# Designing a nanobody against a DUF1573 protein

The target is a DUF1573 domain-containing protein from Bacteroidota, possibly a single domain of it: MKKLLFLASFLIGINVFAQAPETPVKFEATKHSFGQVPQSIPVTTTFSFTNTSDKPVIIETATAECGCTTPEYPKTPILKGQTGAIKVTYNAASPGKFTKNVHVKVASVQQPFLLTIDGEVVPKKSK

The starting nanobody, numbered sequentially along its chain, is: EVQLVESGGGVVQPGGSLRLSCVASRIDYRLGVMAWYRQTPGNQRDWLATITRDGSPFYADSVKGRFTVSRDNAKNTVYLQMNSLRPEDTALYYCRDMENDYWGQGTLVTVSS

Here is the predicted structure of the unmutated complex.
């Protein structure tokens, strides 16, 4: 009986490990397909997110894999329950299928969030 | 919230012409770099034409010489003039804002033999 009571207390103590989420940001989507796009005409999409925490969210940086992809992010804090957006523009310079990642570093969050765009660049001709 | 609205679709005989229009649902939204696409059942949307904000047009090989994209910025409207229509041009036609990746619901074009 003494050992079972210790186990019950330990199980109650283990429930204290159910703490606040490590991820104070919830993205509506983390992937976007542009489909076919004309060569050298930039395309843009927006990745919307919500601050699900009690503290302001600060985006430290958004980093693309190459200069072909340009992320834009809010420079001001996103308050509790408010939404922000990561705007991602692809320049479509190289023909063919593409997949590009953007890493979004949020202050006080160790793991960056991963956003992905894909599609296919088709040659274009002017008239 | 912004919705794009296509119009001008319909039934036309081979060799005929149609003019499609695209507008935004909100009067305060200025159309960006705009494109036209079409889709047949079971296939992806195919790019047809793009027009820049200053009116420079670009075309896919499949429609060059038959289709003309244009815009009227005073009316905040983009057009697709389709000439010499063929049965293979039968599709659902979409406009797209490339700067915010908005789509319309599409307008059906049927070229009946």
């Amino acid at each position: 009986m003494k050992k079972l009571l210790f186990l019950a207390s330990f199980l109650i103590g283990i429930n204290v490990f159910a703490q606040a989420p490590e991820t104070p940001v919830k993205f509506e989507a983390t992937k976007h397909s542009f489909g076919q796009v004309p060569q050298s005409i930039p395309v843009t999409t927006t990745f919307s997110f919500t601050n699900t925490s009690d503290k302001p969210v600060i985006i430290e940086t958004a980093t693309a894999e190459c200069g072909c992809t340009t992320p834009e992010y809010p420079k001001t804090p996103i308050l509790k329950g408010q939404t922000g957006a990561i705007k991602v523009t692809y320049n479509a310079a190289s023909p063919g299928k593409f997949t590009k990642n953007v890493h979004v570093k949020v202050a006080s969050v160790q793991q960056p969030f991963l956003l992905t765009i894909d599609g296919e660049v088709v040659p274009k001709k002017s008239k | 919230e912004v919705q794009l609205v296509e119009s001008g679709g319909g039934v036309v005989q081979p060799g005929g012409s149609l003019r499609l229009s695209c507008v935004a649902s909100r009067i305060d939204y200025r159309l960006g770099v705009m494109a036209w696409y079409r889709q047949t059942p079971g296939n992806q949307r195919d790019w047809l034409a793009t027009i820049t904000r200053d009116g420079s047009p670009f075309y896919a090989d499949s429609v060059k010489g038959r289709f003309t994209v244009s815009r009227d910025n005073a009316k905040n409207t983009v057009y697709l003039q389709m000439n010499s229509l063929r049965p293979e041009d039968t599709a659902l036609y979409y406009c797209r804002d490339m700067e915010n990746d908005y789509w319309g619901q599409g307008t059906l074009v049927t070229v009946s033999s």

All structures and effects described here are computed predictions, and none has been confirmed by experiment.

## The CDR2 and CDR3 loops

What does F58L+R96P do, given that the binder's Phe58 rests against the target's Ile41, Lys124 and Ser126, and its Arg96 hydrogen-bonds to the backbone of target Phe34 and Gln36? The pair is computed to be unfavorable, and the variant has no reliable placement on the target. Proline cannot supply arginine's hydrogen bonds, a plausible cause, but the two mutations cannot be judged separately here.

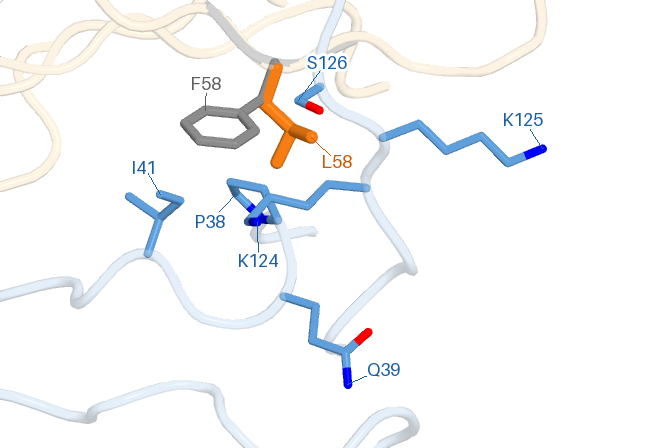
F58L overlaid on the earlier pose, with the old side chain gray, the new one orange and target residues, including Ile41, Lys124 and Ser126, blue. Each close-up shows one of several predicted models, with close polar atoms joined by dashes; the text follows the consensus of the predictions, so the two can differ.

How does N100D fare at a CDR3 residue that only grazes target Thr44? It is inferior by the score, and the predicted docking becomes uncertain. Aspartate is nearly the same shape as asparagine, so the added negative charge is the likely problem.

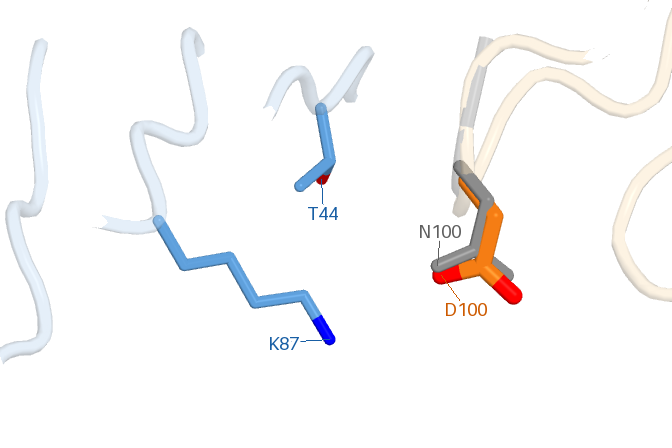
N100D overlaid on the earlier pose, near target Thr44 and Lys87.

Does S56K matter, when Ser56 in CDR2 has no lasting contact with the target? The score is essentially unchanged. Lysine finds no steady partner either, which suggests that the position lies outside the interface. The starting sequence remains the best design so far.

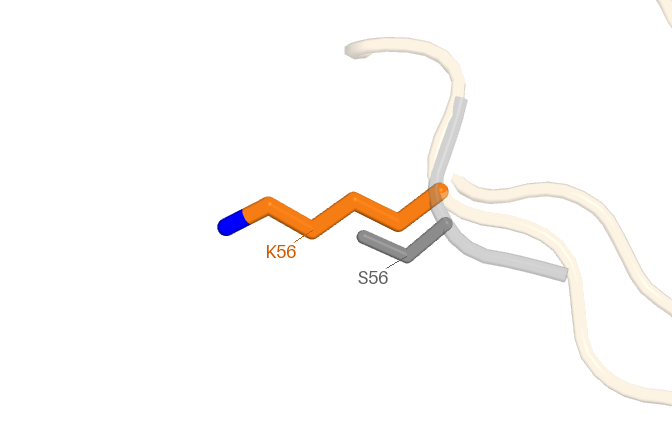
S56K, with no target residue close enough to be shown.

## Asp101 and other loop contacts

The binder's Asp101 hydrogen-bonds to target His32, lies against Phe34 and forms a backbone-to-backbone hydrogen bond with Thr44, so what follows from D101N? This mutation is computed to be unfavorable, leaving no dependable model of the complex. Asparagine keeps the size but drops the charge, which suggests that the carboxylate itself matters, perhaps as a strong hydrogen-bond acceptor for the histidine.

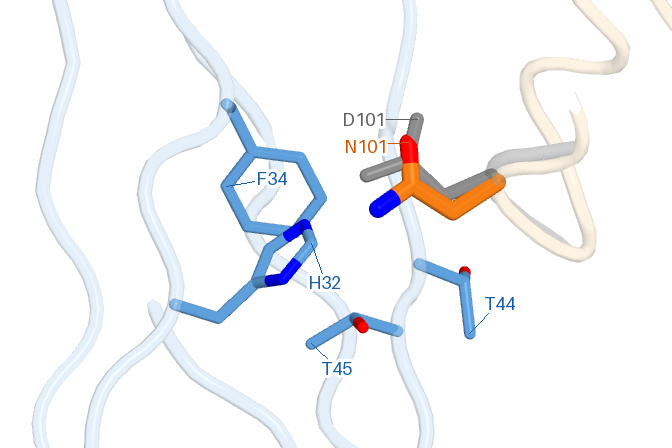
D101N overlaid on the earlier pose, beside target His32, Phe34 and Thr44.

What happens with R96A+E99Y, which replaces the arginine bonded to the target backbone and a CDR3 glutamate that brushes target Thr44? The variant is inferior by the score and does not settle into a clear pose. Alanine has no side-chain donors for Phe34 and Gln36, although the bulky tyrosine may also contribute.

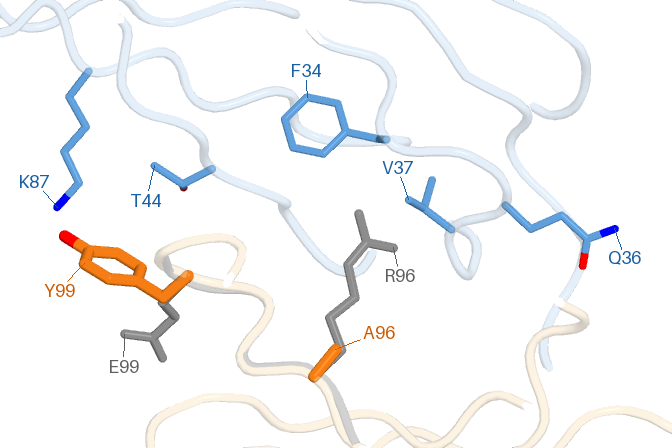
R96A+E99Y overlaid on the earlier pose, near target Phe34, Gln36 and Thr44.

What about Y59F, where Tyr59 in CDR2 pairs its backbone with that of target Lys125 and leans on Lys127? Removing the hydroxyl is computed to be unfavorable, and the placement becomes unreliable. The contacts do not explain this, since phenylalanine keeps both the backbone and the ring.

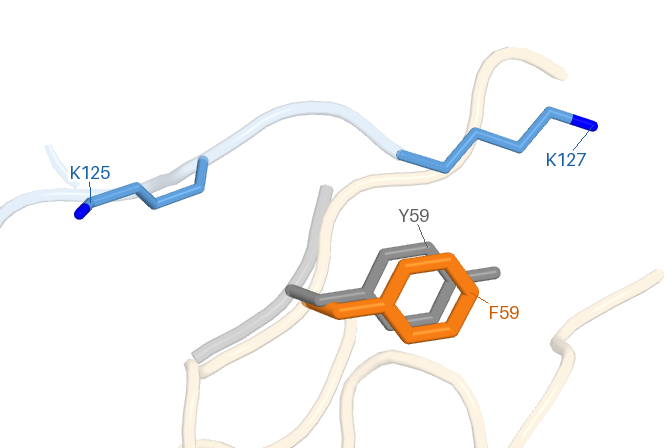
Y59F beside target Lys125 and Lys127.

How does D101K compare, reversing the charge of the residue that meets target His32, Phe34 and Thr44? By the score it is inferior, with no trustworthy pose. Lysine's long, positive side chain cannot accept a hydrogen bond, so it is probably a poor substitute next to His32.

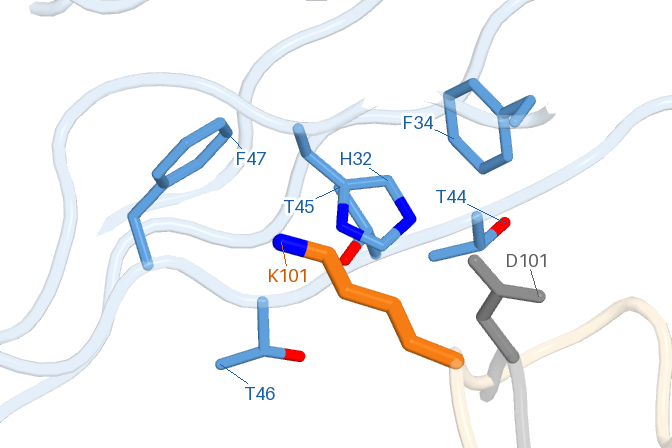
D101K overlaid on the earlier pose, near target His32, Phe34 and Thr44.

What comes of F58P+E99Y, which changes the ring lying on target Ile41, Lys124 and Ser126 along with the glutamate at the edge of Thr44? The computed effect is unfavorable, and the docking is again in doubt. Proline may distort the CDR2 backbone, but E99Y appears in two inferior variants and could share the responsibility.

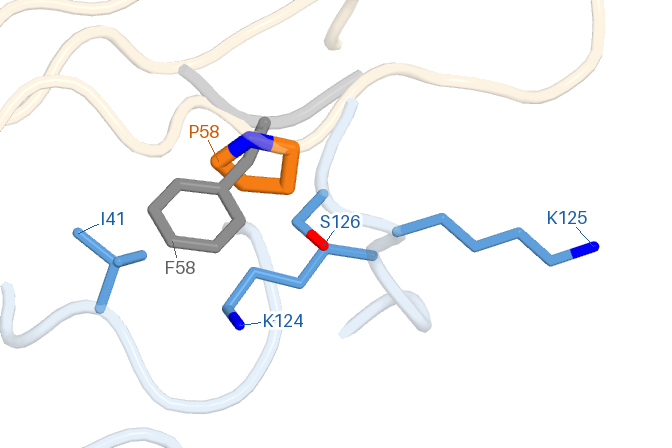
F58P overlaid on the earlier pose, near target Ile41, Lys124 and Ser126.

And D101G, which removes the side chain facing target His32 and Phe34? This variant is inferior by the score and lacks a well-defined pose. Glycine could in principle keep the backbone bond to Thr44, so that bond alone seems insufficient, and extra flexibility in CDR3 may add to the cost. No mutation has been kept up to this point.

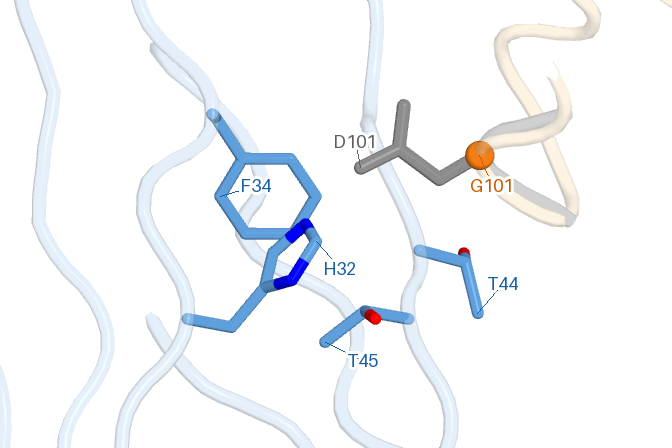
D101G overlaid on the earlier pose, near target His32, Phe34 and Thr44.

## Positions 58, 96 and 100

What does F58W do to the residue that covers target Ile41, Lys124 and Ser126? It is computed to be favorable, and the variant becomes the best design so far. Tryptophan gives up Ile41 and lies along Lys124, Lys125 and Ser126. Its broader ring probably suits this stretch because lysine side chains, despite their charged tips, offer long hydrocarbon stems to pack against.

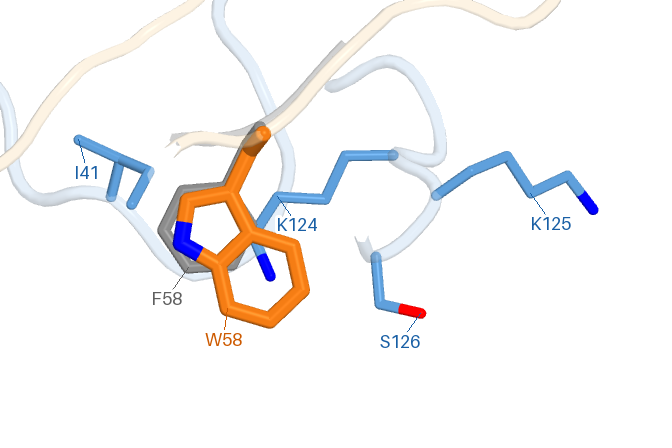
F58W among target Ile41, Lys124, Lys125 and Ser126.

With Trp58 in place, how does N100E fare at the position that skims target Thr44? It is far inferior by the score, and no credible pose emerges. Both acidic replacements have now cost ground, which points to negative charge. The binder's neighboring Glu99 and Asp101 are already acidic, so repulsion within the loop is one possibility.

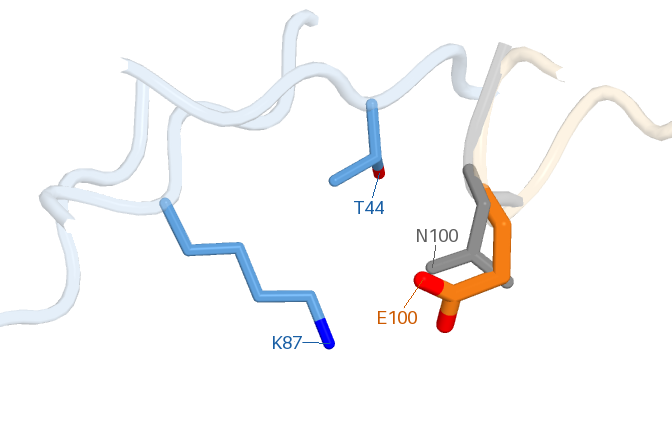
N100E overlaid on the earlier pose, near target Thr44 and Lys87.

What is the effect of R96L on its own, at the residue that bonds to the backbone of target Phe34 and Gln36? The mutation is computed to be strongly unfavorable, and the complex can no longer be modelled with confidence. This time the effect belongs to position 96 alone. Arginine's guanidinium group is well suited to donating hydrogen bonds to backbone carbonyls, and leucine probably leaves those groups without a partner.

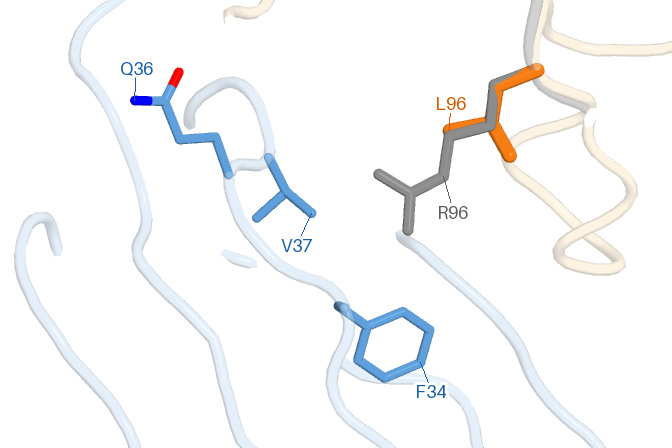
R96L overlaid on the earlier pose, beside target Phe34, Gln36 and Val37.

Where does N100T lead, replacing the asparagine that lightly touches target Thr44? The variant is superior by the score, so Thr100 joins Trp58 in the best design so far. Threonine makes only faint contact with target Thr44 and Thr45, while the binder's Met98 gains packing against target Val37. Threonine is neutral and favors an extended backbone, so it may help CDR3 lie alongside the target strand.

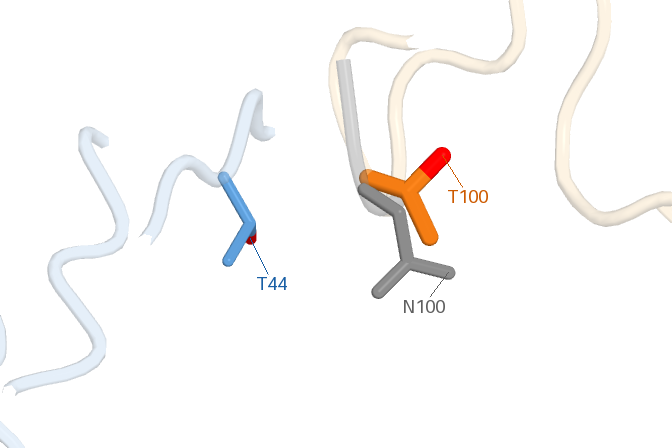
N100T next to target Thr44.

## CDR1 and the contact surface of CDR2 and CDR3

Does D28T have an effect, given that Asp28 in CDR1 makes no consistent contact with the target? It is computed to be favorable and is carried forward. Thr28 has no steady contact either, and the backbone bond between the binder's Asp101 and target Thr44 drops out, so the contacts do not account for the gain.

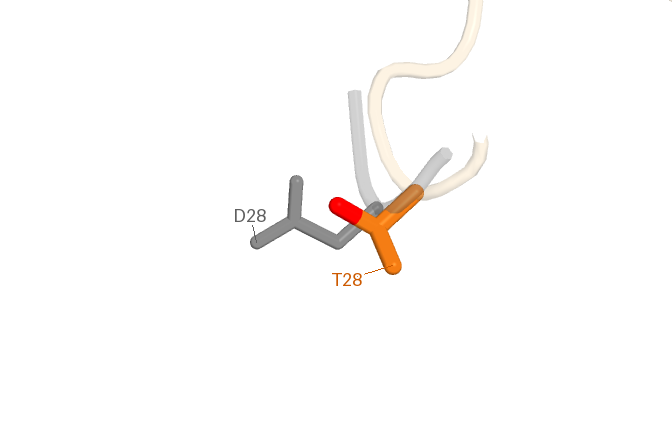
D28T, with no target residue near enough to be drawn.

What does D101W bring to the position that now hydrogen-bonds to target His32 and rests on Phe34? The score ranks it far inferior to the best design so far. Tryptophan does pack against target His32, Phe34, Val37 and Val43 and bonds to the backbone of Thr44. The binder's Gln44 also gains a hydrogen bond to target Glu120, and its Trp47 packs on Gln36.

However, the hydrogen bond to His32 is gone, the binder's Arg96 loses its bond to Gln36, and its Thr50 and Met98 come away from target Ile41 and Val37, respectively. The large ring seems to shift the interface, and added packing does not make up for the loss. All four replacements tried at 101 lack the carboxylate, and all are inferior.

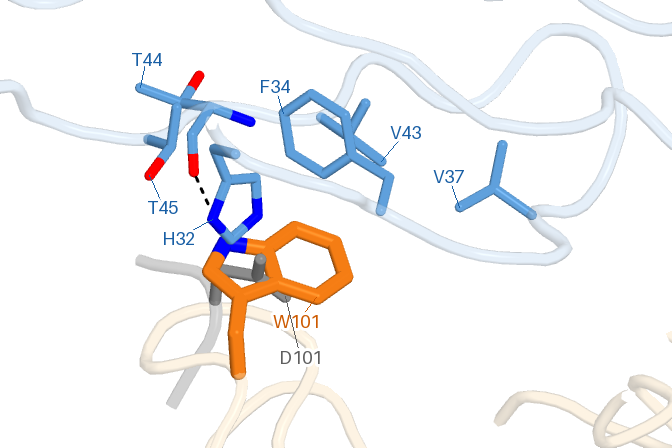
D101W among target His32, Phe34, Val37, Val43 and Thr44.

How does T50V+W58L fare, when Thr50 in CDR2 sits against target Ile41 and Trp58 lies along Lys124, Lys125 and Ser126? The pair is superior by the score, and both mutations enter the best design so far. Val50 packs on target Pro38 as well as Ile41, whereas Leu58 only brushes Gln39 and Lys124. The binder's Asp101 regains its backbone bond to Thr44, while its Trp47 loses contact with Lys124 and its Tyr59 with Lys125 and Lys127.

Valine replaces threonine's hydroxyl with a methyl group, which plausibly suits the nonpolar Pro38 and Ile41, though neither mutation can be credited alone. A large ring at 58 is evidently dispensable in this setting, even though tryptophan improved on phenylalanine earlier.

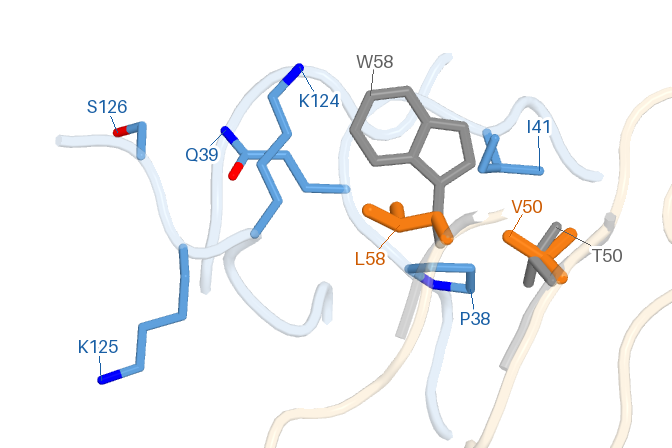
T50V+W58L near target Pro38, Gln39, Ile41 and Lys124.

What results from R96I+E99L, which puts hydrophobic side chains in place of the arginine bonded to target Phe34 and Gln36 and the glutamate grazing Thr44? The combination is computed to be strongly unfavorable and yields no reliable docking. Losing the arginine could be enough to explain this, as R96L suggests, so the effect of Leu99 remains unknown.

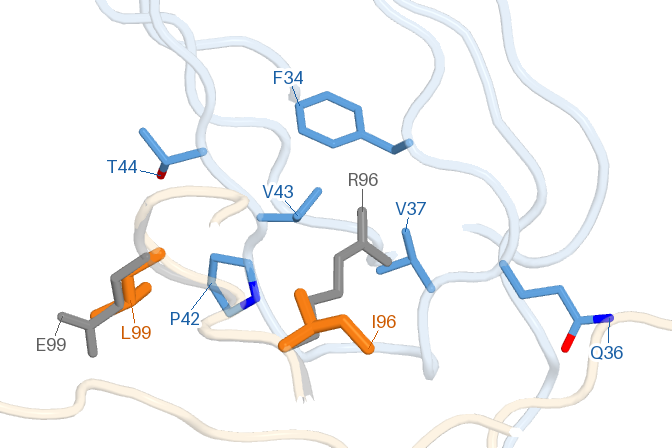
R96I+E99L overlaid on the earlier pose, near target Phe34, Gln36 and Thr44.

How does R96M compare, placing a long, flexible side chain where arginine reaches the backbone of target Phe34 and Gln36? It is far inferior by the score, and its pose is uncertain. Methionine offers much of arginine's reach without its charge or hydrogen-bond donors, so the polar tip appears to be what counts.

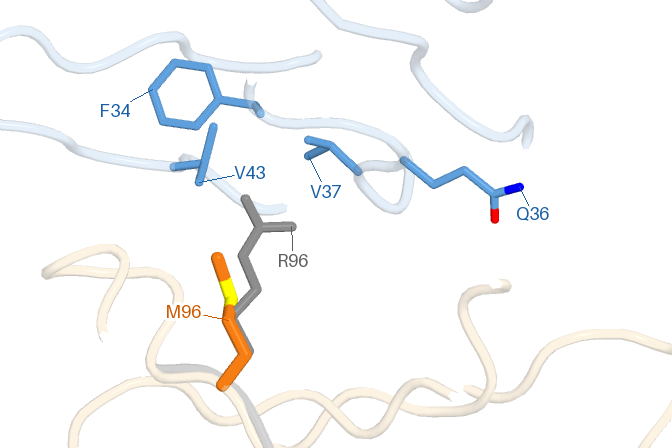
R96M overlaid on the earlier pose, near target Phe34, Gln36 and Val37.

## The interface as a whole

The best design overall differs from the start by D28T+T50V+F58L+N100T. It is far superior to the starting nanobody by the score, and its interface is predicted with confidence.

Its sequence is: EVQLVESGGGVVQPGGSLRLSCVASRITYRLGVMAWYRQTPGNQRDWLAVITRDGSPLYADSVKGRFTVSRDNAKNTVYLQMNSLRPEDTALYYCRDMETDYWGQGTLVTVSS

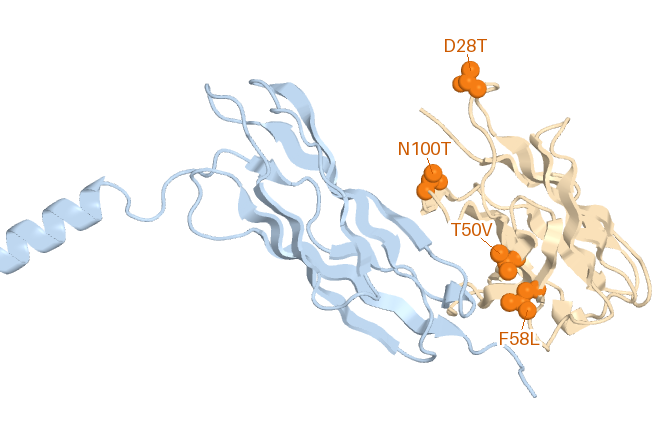
The final complex, with the target pale blue, the binder pale orange and the side chains that differ from the start shown as orange spheres.

The predictions favor a binder whose CDR3 meets the target's strands with specific polar groups. Position 96 calls for arginine, bonded to the backbone of target Phe34 and Gln36. Position 101 calls for aspartate, bonded to His32 and resting on Phe34. The backbones of binder residues 98 and 101 pair with target Thr44, while the Met98 side chain packs on Ile41 and Val43.

The framework contributes too, although these residues were never varied. The binder's Tyr37, Asp46 and Trp47 all hydrogen-bond to target Gln36, Trp47 also packs on Pro38, and Asp61 lies against Lys125.

Around that core, the predictions favor a small nonpolar valine at 50 over target Pro38 and Ile41, in combination with leucine at 58. With threonine at 50, tryptophan is preferred to phenylalanine at 58. Neutral threonine is favored at 100, and also at 28, for reasons the contacts do not reveal.

The changes to avoid, by these predictions, are nonpolar replacements for Arg96, loss of the carboxylate at 101 and an acidic residue at 100. Removing the hydroxyl of Tyr59 is also unfavorable in the starting design, and the mutations tried at 99 appear only in inferior pairs, which leaves that position unresolved.